Side-chain requirements of a minibinder against FlgA

A phenylalanine, carried on a strand just beyond a short glycine- and proline-containing turn, was the most distinctive residue of the site studied here. The target was a Sphingomonadales protein containing the C-terminal domain of FlgA, a flagellar P-ring formation protein, and the binder was a 63-residue minibinder with two helices. Nothing was measured: every structure was predicted, and every statement about binding was inferred from those predictions.

Target sequence: MAQAQFADPADIDLAVAQFTGLPIGAEGGARQLTDRRLRLARCNTPLALSWHGSARANVVVECPDRGGWRIFVPVREAQREQVASEAPLVSRGDSVSVAVAGPGFTVSQVGEAMDSGAAGEWVRVRIAGRRDVLRARVERPGVVVLPLS

Starting binder: DSSSSSSLSKQKRIIIYILMEAMEKLRKKKKKAKPGSKEAIELIKLIAKMEKFMQQIMAMMEA

Predicted starting complex, target first:
Amino acid sequence: MAQAQFADPADIDLAVAQFTGLPIGAEGGARQLTDRRLRLARCNTPLALSWHGSARANVVVECPDRGGWRIFVPVREAQREQVASEAPLVSRGDSVSVAVAGPGFTVSQVGEAMDSGAAGEWVRVRIAGRRDVLRARVERPGVVVLPLS
Amino acid sequence: DSSSSSSLSKQKRIIIYILMEAMEKLRKKKKKAKPGSKEAIELIKLIAKMEKFMQQIMAMMEA
Repeated sequence: MAQAQFADPADIDLAVAQFTGLPIGAEGGARQLTDRRLRLARCNTPLALSWHGSARANVVVECPDRGGWRIFVPVREAQREQVASEAPLVSRGDSVSVAVAGPGFTVSQVGEAMDSGAAGEWVRVRIAGRRDVLRARVERPGVVVLPLS
Repeated sequence: DSSSSSSLSKQKRIIIYILMEAMEKLRKKKKKAKPGSKEAIELIKLIAKMEKFMQQIMAMMEA
């Protein structure tokens, strides 16, 4: 009955290395191996990977399962190969629309971007009038989406 | 994953805040709409969808 209930950290390591194109520990790759003590639920769907922020300081590794998880894996800063190949759609300090998608509707609120990001990248945002910092994915110029999970 | 639950609860609370503000605006708009009009009917449907969604989020937070 109780089979492997936790994600294998090695699978996360492999996914990140494939996503960055660089070995763990290399400049531009994940800073270190995934902590072996990490107890994340086994993921029954393929892991979704994306960059966090325009500086690409972290890789977001997400299990899309219901009740899944999301972690941020630090990446070693590469020598100045960082080019403006993807112009940010949202810049730090911008007033942005923070959207929440529901079944058959979308609602939004004004917020402030705390990171710069290109399409599909995760950025920190703060809703106007609140102190809480949230992470949202850049959808289009000036628009970020808060995921439900 | 339990430490991630605390962060996700904060996010869900903010989402509920956004929904409540949007629903309040829609309820005001519905009050001004002619009873029985297409506008009023569509607003009732939309508010019901949003209420159901909010209840689902609240249920997730109780886990």

That phenylalanine, F105, lay against both binder helices, while the first helix also crossed the target's V100, L134 and L146. Residues numbered above 63 belong to the target, and all substitutions were in the binder. Each design was built from and compared with the template, the best design up to that point.

The first design was I14F + I15W + L46I, written by position as I14→F + I15→W + L46→I. I14 had touched R130, D132 and L134; I15 had touched V100, L146 and L148; L46 had rested on F105. Predicted affinity was lower. F14 shifted toward I127 and L146, and W15 hydrogen-bonded to the target backbone, but I46 scarcely reached F105. The aromatic rings may have been too bulky, or the loosened F105 contact costly.

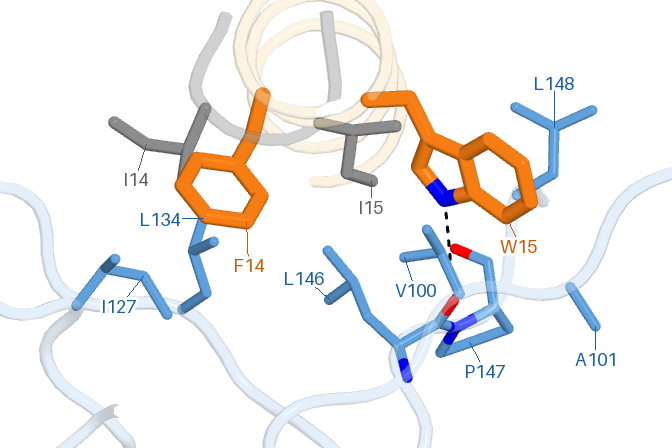
I15→W and I14→F near target V100, L134 and L146, with old side chains gray, new ones orange and target residues blue. The close-ups each come from a single predicted structure, whose polar contacts are dashed; some don't hold up in repeat predictions, and the text doesn't count them.

In I18→V + L19→I + E21→D + I57→E, the original residues had met V100 and Q109 (I18), F105 (L19) and L148 (I57), with E21 grazing Q109. The calculation disfavored this design. Although I19 added V100 and D21 hydrogen-bonded to Q109, V18 lost V100 and E57 left L148, suggesting that the new contacts did not repay the lost nonpolar packing.

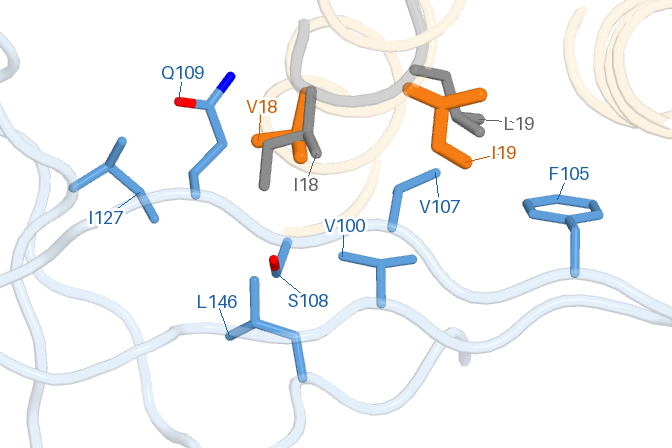
I18→V and L19→I beside target V100, F105 and Q109.

L46→N + M50→L + I57→L altered second-helix residues that had covered F105, F105 with V107, and L148, respectively. Predicted affinity fell sharply. No reliable binding arrangement emerged, so a penalty for placing polar asparagine against F105 remained conjecture.

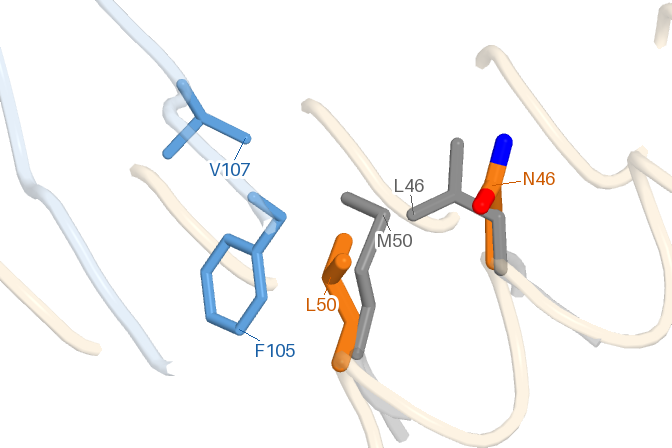
M50→L and L46→N with target F105 and V107.

K12→Y + L19→F + K49→V replaced a lysine skimming L148 and two neighbors of F105. The result was disfavored by the calculation. Y12 packed on L148 and bonded to its backbone, and F19 spread across V100, F105 and V107. However, binder I57 and M60 lost L148, so the larger rings may have displaced existing packing.

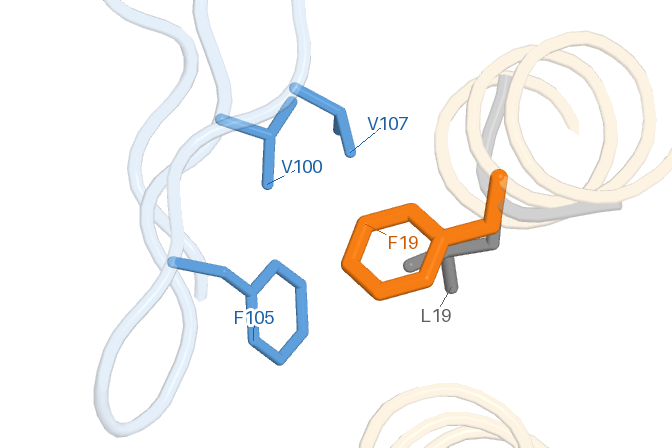
L19→F against target V100, F105 and V107.

Of the positions in S3→L + K10→T + E42→R, only K10 had made steady contact, lying on D132 and hydrogen-bonding to the V133 backbone. Predicted affinity rose, and this design became the template. T10 kept D132 but lost the hydrogen bond, while L3 and R42 stayed off the target. The contacts did not explain the gain.

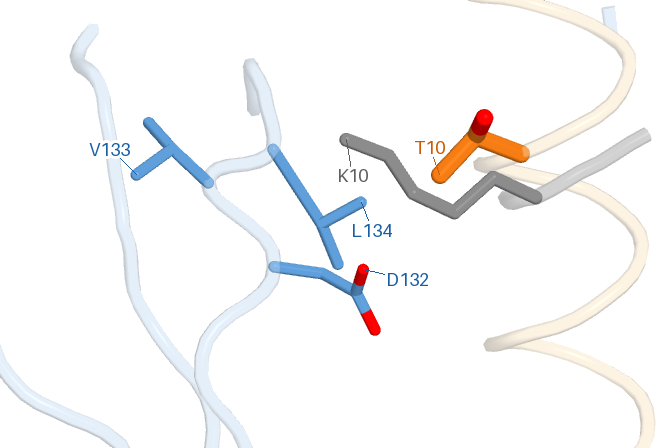
K10→T near target D132, V133 and L134.

Y17→F + L19→Y + F53→W changed residues lying on R130, on F105, and across G102, P103, F105 and L148, respectively. The calculation strongly disfavored it. F17 and W53 kept those partners, and Y19 added V100, V107 and a bond to the A101 backbone, but binder I15 lost L146. Crowding around F105 may have shifted the helix.

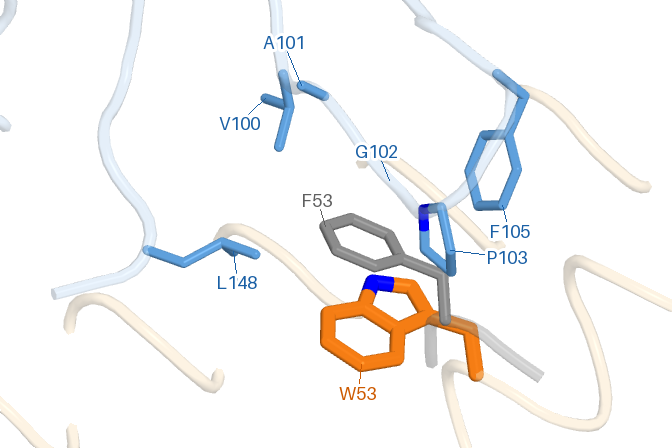
F53→W beside target G102, P103, F105 and L148.

Next came S7→E + Q11→N + I18→M. S7 had been free, Q11 had touched L146 and bonded to the P147 backbone, and I18 had met V100, V107 and Q109. With higher predicted affinity, this became the template. E7 formed a salt bridge with R135, N11 kept the backbone bond, and flexible M18 extended to S108 and I127. The binder's N-terminus also settled, D1 bonding through its backbone to W122 and L3 packing on W122 and R135. Charge pairing and broader packing probably both contributed.

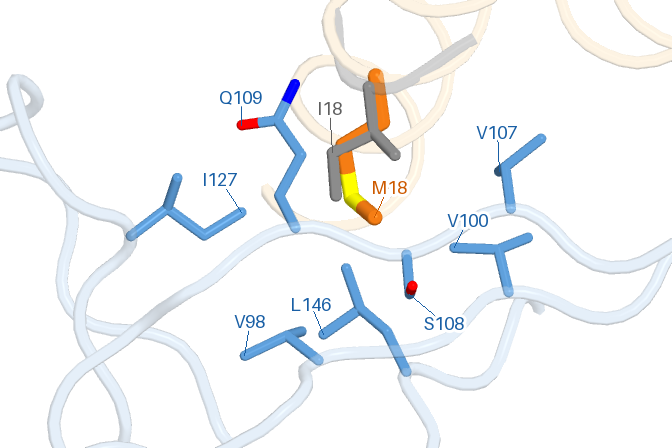
I18→M among target V100, V107, S108, Q109 and I127.

I14→A + Y17→W + K49→A involved residues contacting R130, D132 and L134 (I14), R130 alone (Y17), and F105 (K49). The calculation favored it, and all three were carried forward. A14 retained only L134, W17 spanned Q109, I127 and R130, and A49 still met F105. Shrinking position 14 plausibly made room for the broad indole one helical turn away, although neither change was tested alone.

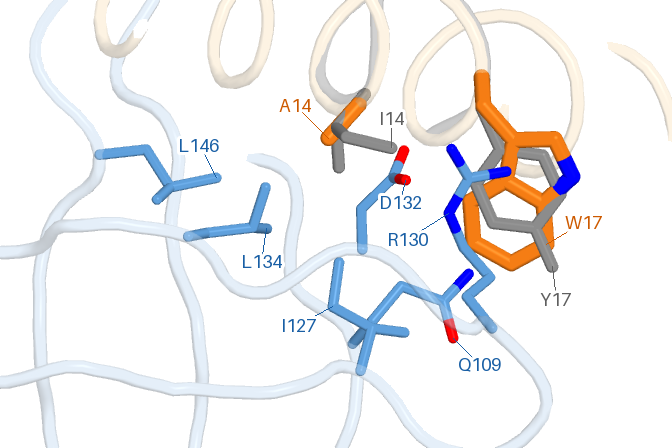
I14→A and Y17→W near target Q109, I127, R130 and L134.

In L43→I + M50→H + M61→L, only M50 had engaged the target, at F105 and V107. Predicted affinity was essentially unchanged, and the template was kept. H50 retained F105 without V107, suggesting that an imidazole ring could stand in for methionine.

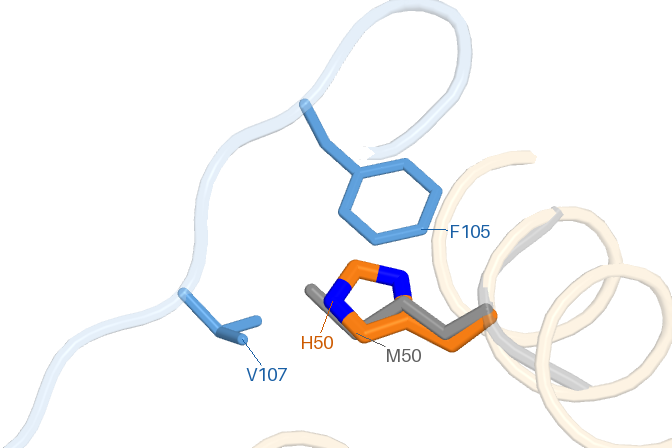
M50→H next to target F105 and V107.

A49→G + M50→G + M60→S changed two residues on F105, M50 also reaching V107, and one at the edge of L148. Predicted affinity dropped. The glycines hardly touched F105, binder L46 lost it too, and S60 made no lasting contact. Removing side chains likely uncovered the ring, and adjacent glycines may have destabilized the helix.

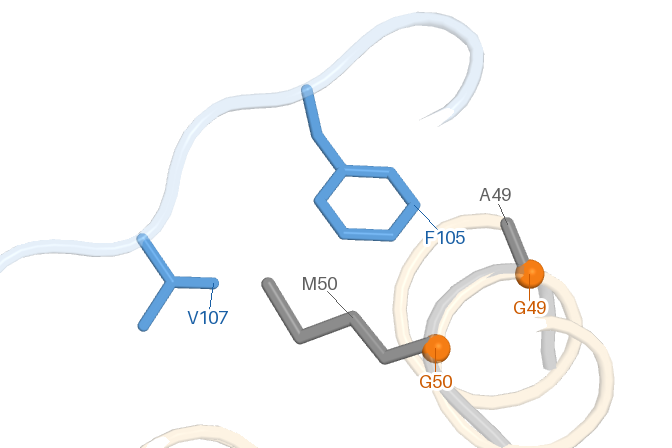
M50→G and A49→G with target F105 and V107.

Before N11→D + A14→K + I15→M + M60→N, N11 had come to hydrogen-bond with the R135 backbone, A14 sat on L134, I15 met V100, L146 and L148, and M60 brushed L148. This design was heavily disfavored by the calculation and could not be placed reliably. A long, charged lysine against L134 was one possible cause.

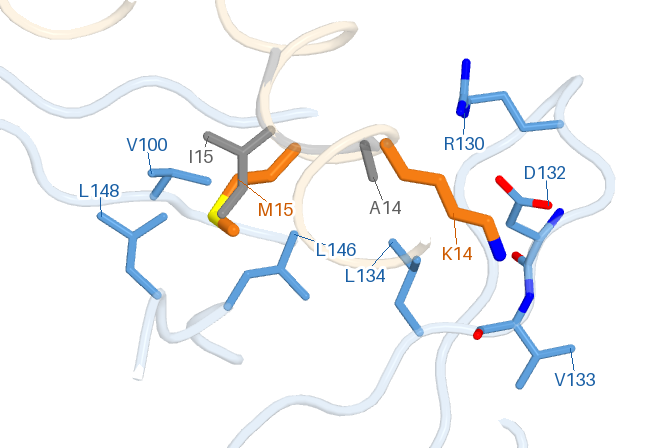
I15→M and A14→K, overlaid on the template's pose, near target V100, L134 and L146.

L3→F + A49→G + M50→D affected both ends of the site: L3 had lain on W122, R135 and P147, and the other two on F105, with M50 also on V107. Predicted affinity was much lower, and the binder's placement was uncertain. A carboxylate beside F105 would be costly to bury, but its role was not isolated.

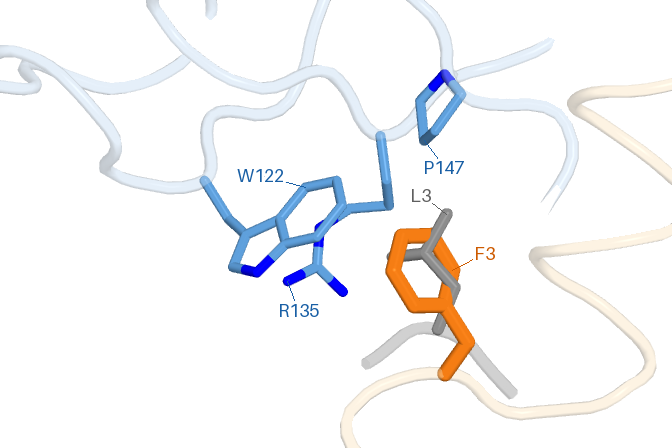
L3→F, overlaid on the template's pose, with target W122, R135 and P147.

K12→L + M50→H + Q56→E + A63→Q replaced a lysine on L148, the methionine on F105 and V107, and two noncontacting residues. Favored by the calculation, it became the template. H50 kept F105 and L12 packed on L148, which binder M60 gained and I15 lost. Since M50→H had appeared in a neutral design, the better nonpolar match of leucine to L148 was a plausible, unproven explanation.

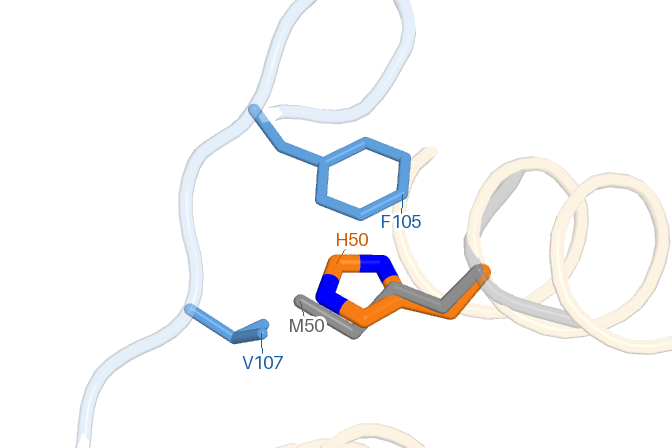
M50→H beside target F105 and V107.

In S2→F + L3→W + N11→L + F53→W, S2 had grazed W122, L3 had met W122, R135 and P147, N11 had bonded to R135, and F53 had covered the F105 turn and L148. Predicted affinity declined steeply. F2 was free, W3 kept only R135, L11 moved onto L146 and P147, and W53 added V100. Binder D1 lost W122, E7 its packing on R135, and I15 lost L146, pointing to a dislodged N-terminal region.

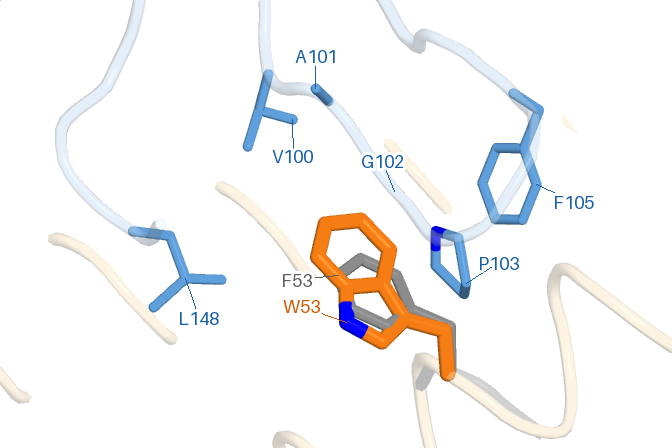
F53→W near target V100, P103 and F105, with the old binder overlaid on the new pose.

L3→A + E7→R + L46→I changed the leucine on W122, R135 and P147, the glutamate paired with R135, and a leucine on F105. The calculation disfavored it by a wide margin. A3 and I46 made no steady contact, D1 lost W122, and R7 placed a positive charge beside R135. Repulsion probably compounded the lost packing.

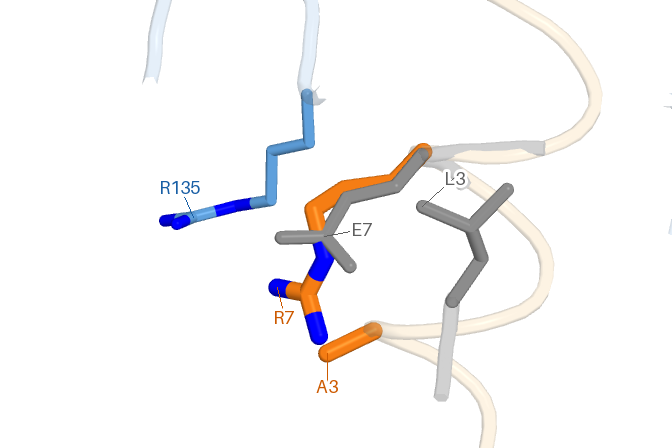
L3→A and E7→R with target R135, the old binder overlaid on the new pose.

S2→L + N11→M + W17→M replaced the serine near W122, the asparagine bonded to R135, and the tryptophan on Q109, I127 and R130. Predicted affinity was far lower. L2 was free, M17 kept only R130, and M11 traded the hydrogen bond for packing on L146 and P147. As in the L11 design, N-terminal contacts with W122 and R135 were lost, suggesting that asparagine helped position this segment.

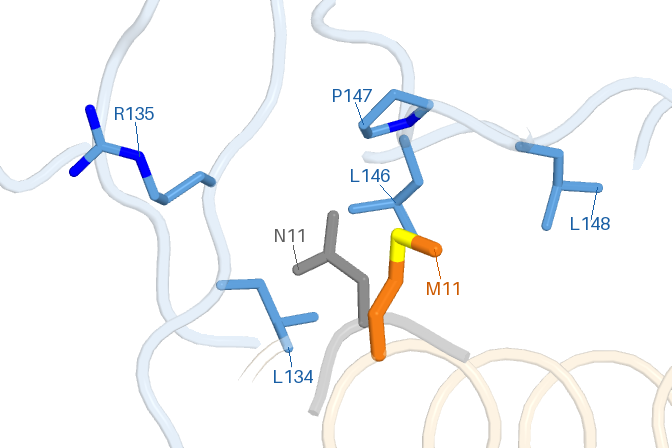
N11→M near target R135, L146 and P147.

L3→K + E21→L + H50→I altered residues that had packed on W122, R135 and P147, skimmed Q109, and met F105, respectively. It was disfavored by the calculation. L21 and I50 kept similar contacts, but K3 had no stable partner, D1 lost W122, E7 its packing on R135, and W17 lost Q109. Lysine probably suited the nonpolar, arginine-bordered patch poorly.

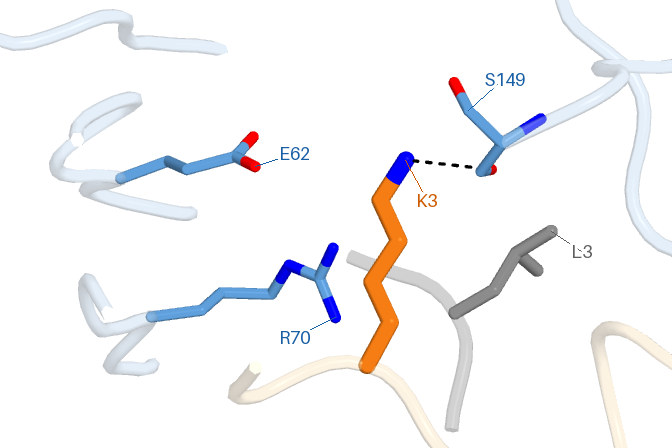
L3→K and the target's E62, R70 and S149, with the old binder overlaid on the new pose.

The best design overall was therefore the template completed by K12→L + M50→H + Q56→E + A63→Q. Its interface was modelled with confidence, and its predicted affinity was much higher than that of the starting binder.

Final binder: DSLSSSELSTNLRAIIWMLMEAMEKLRKKKKKAKPGSKEAIRLIKLIAAHEKFMQEIMAMMEQ

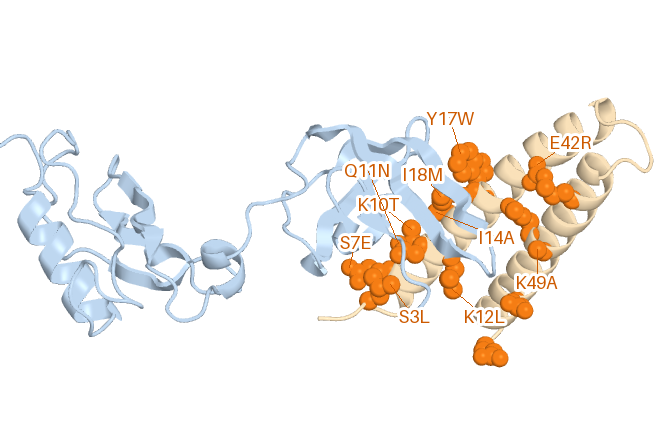
The final complex, target pale blue and binder pale orange, with side chains differing from the start as orange spheres.

Because substitutions came in groups, individual preferences remained inferences. The predictions favored surrounding target F105 with binder L19, L46, A49, F53 and a histidine or methionine at 50. Across the strands they favored nonpolar I15 and M18, a small residue at 14 together with tryptophan at 17, and leucine at 12 against L148. Near W122 and R135, they favored leucine at 3, an acidic residue at 7 and a short hydrogen-bonding amide at 11. They disfavored designs with glycine or aspartate at 50, isoleucine or asparagine at 46, positive charge at 3 or 7, nonpolar residues at 11, or larger aromatics at 15, 19 or 53, even where these added contacts.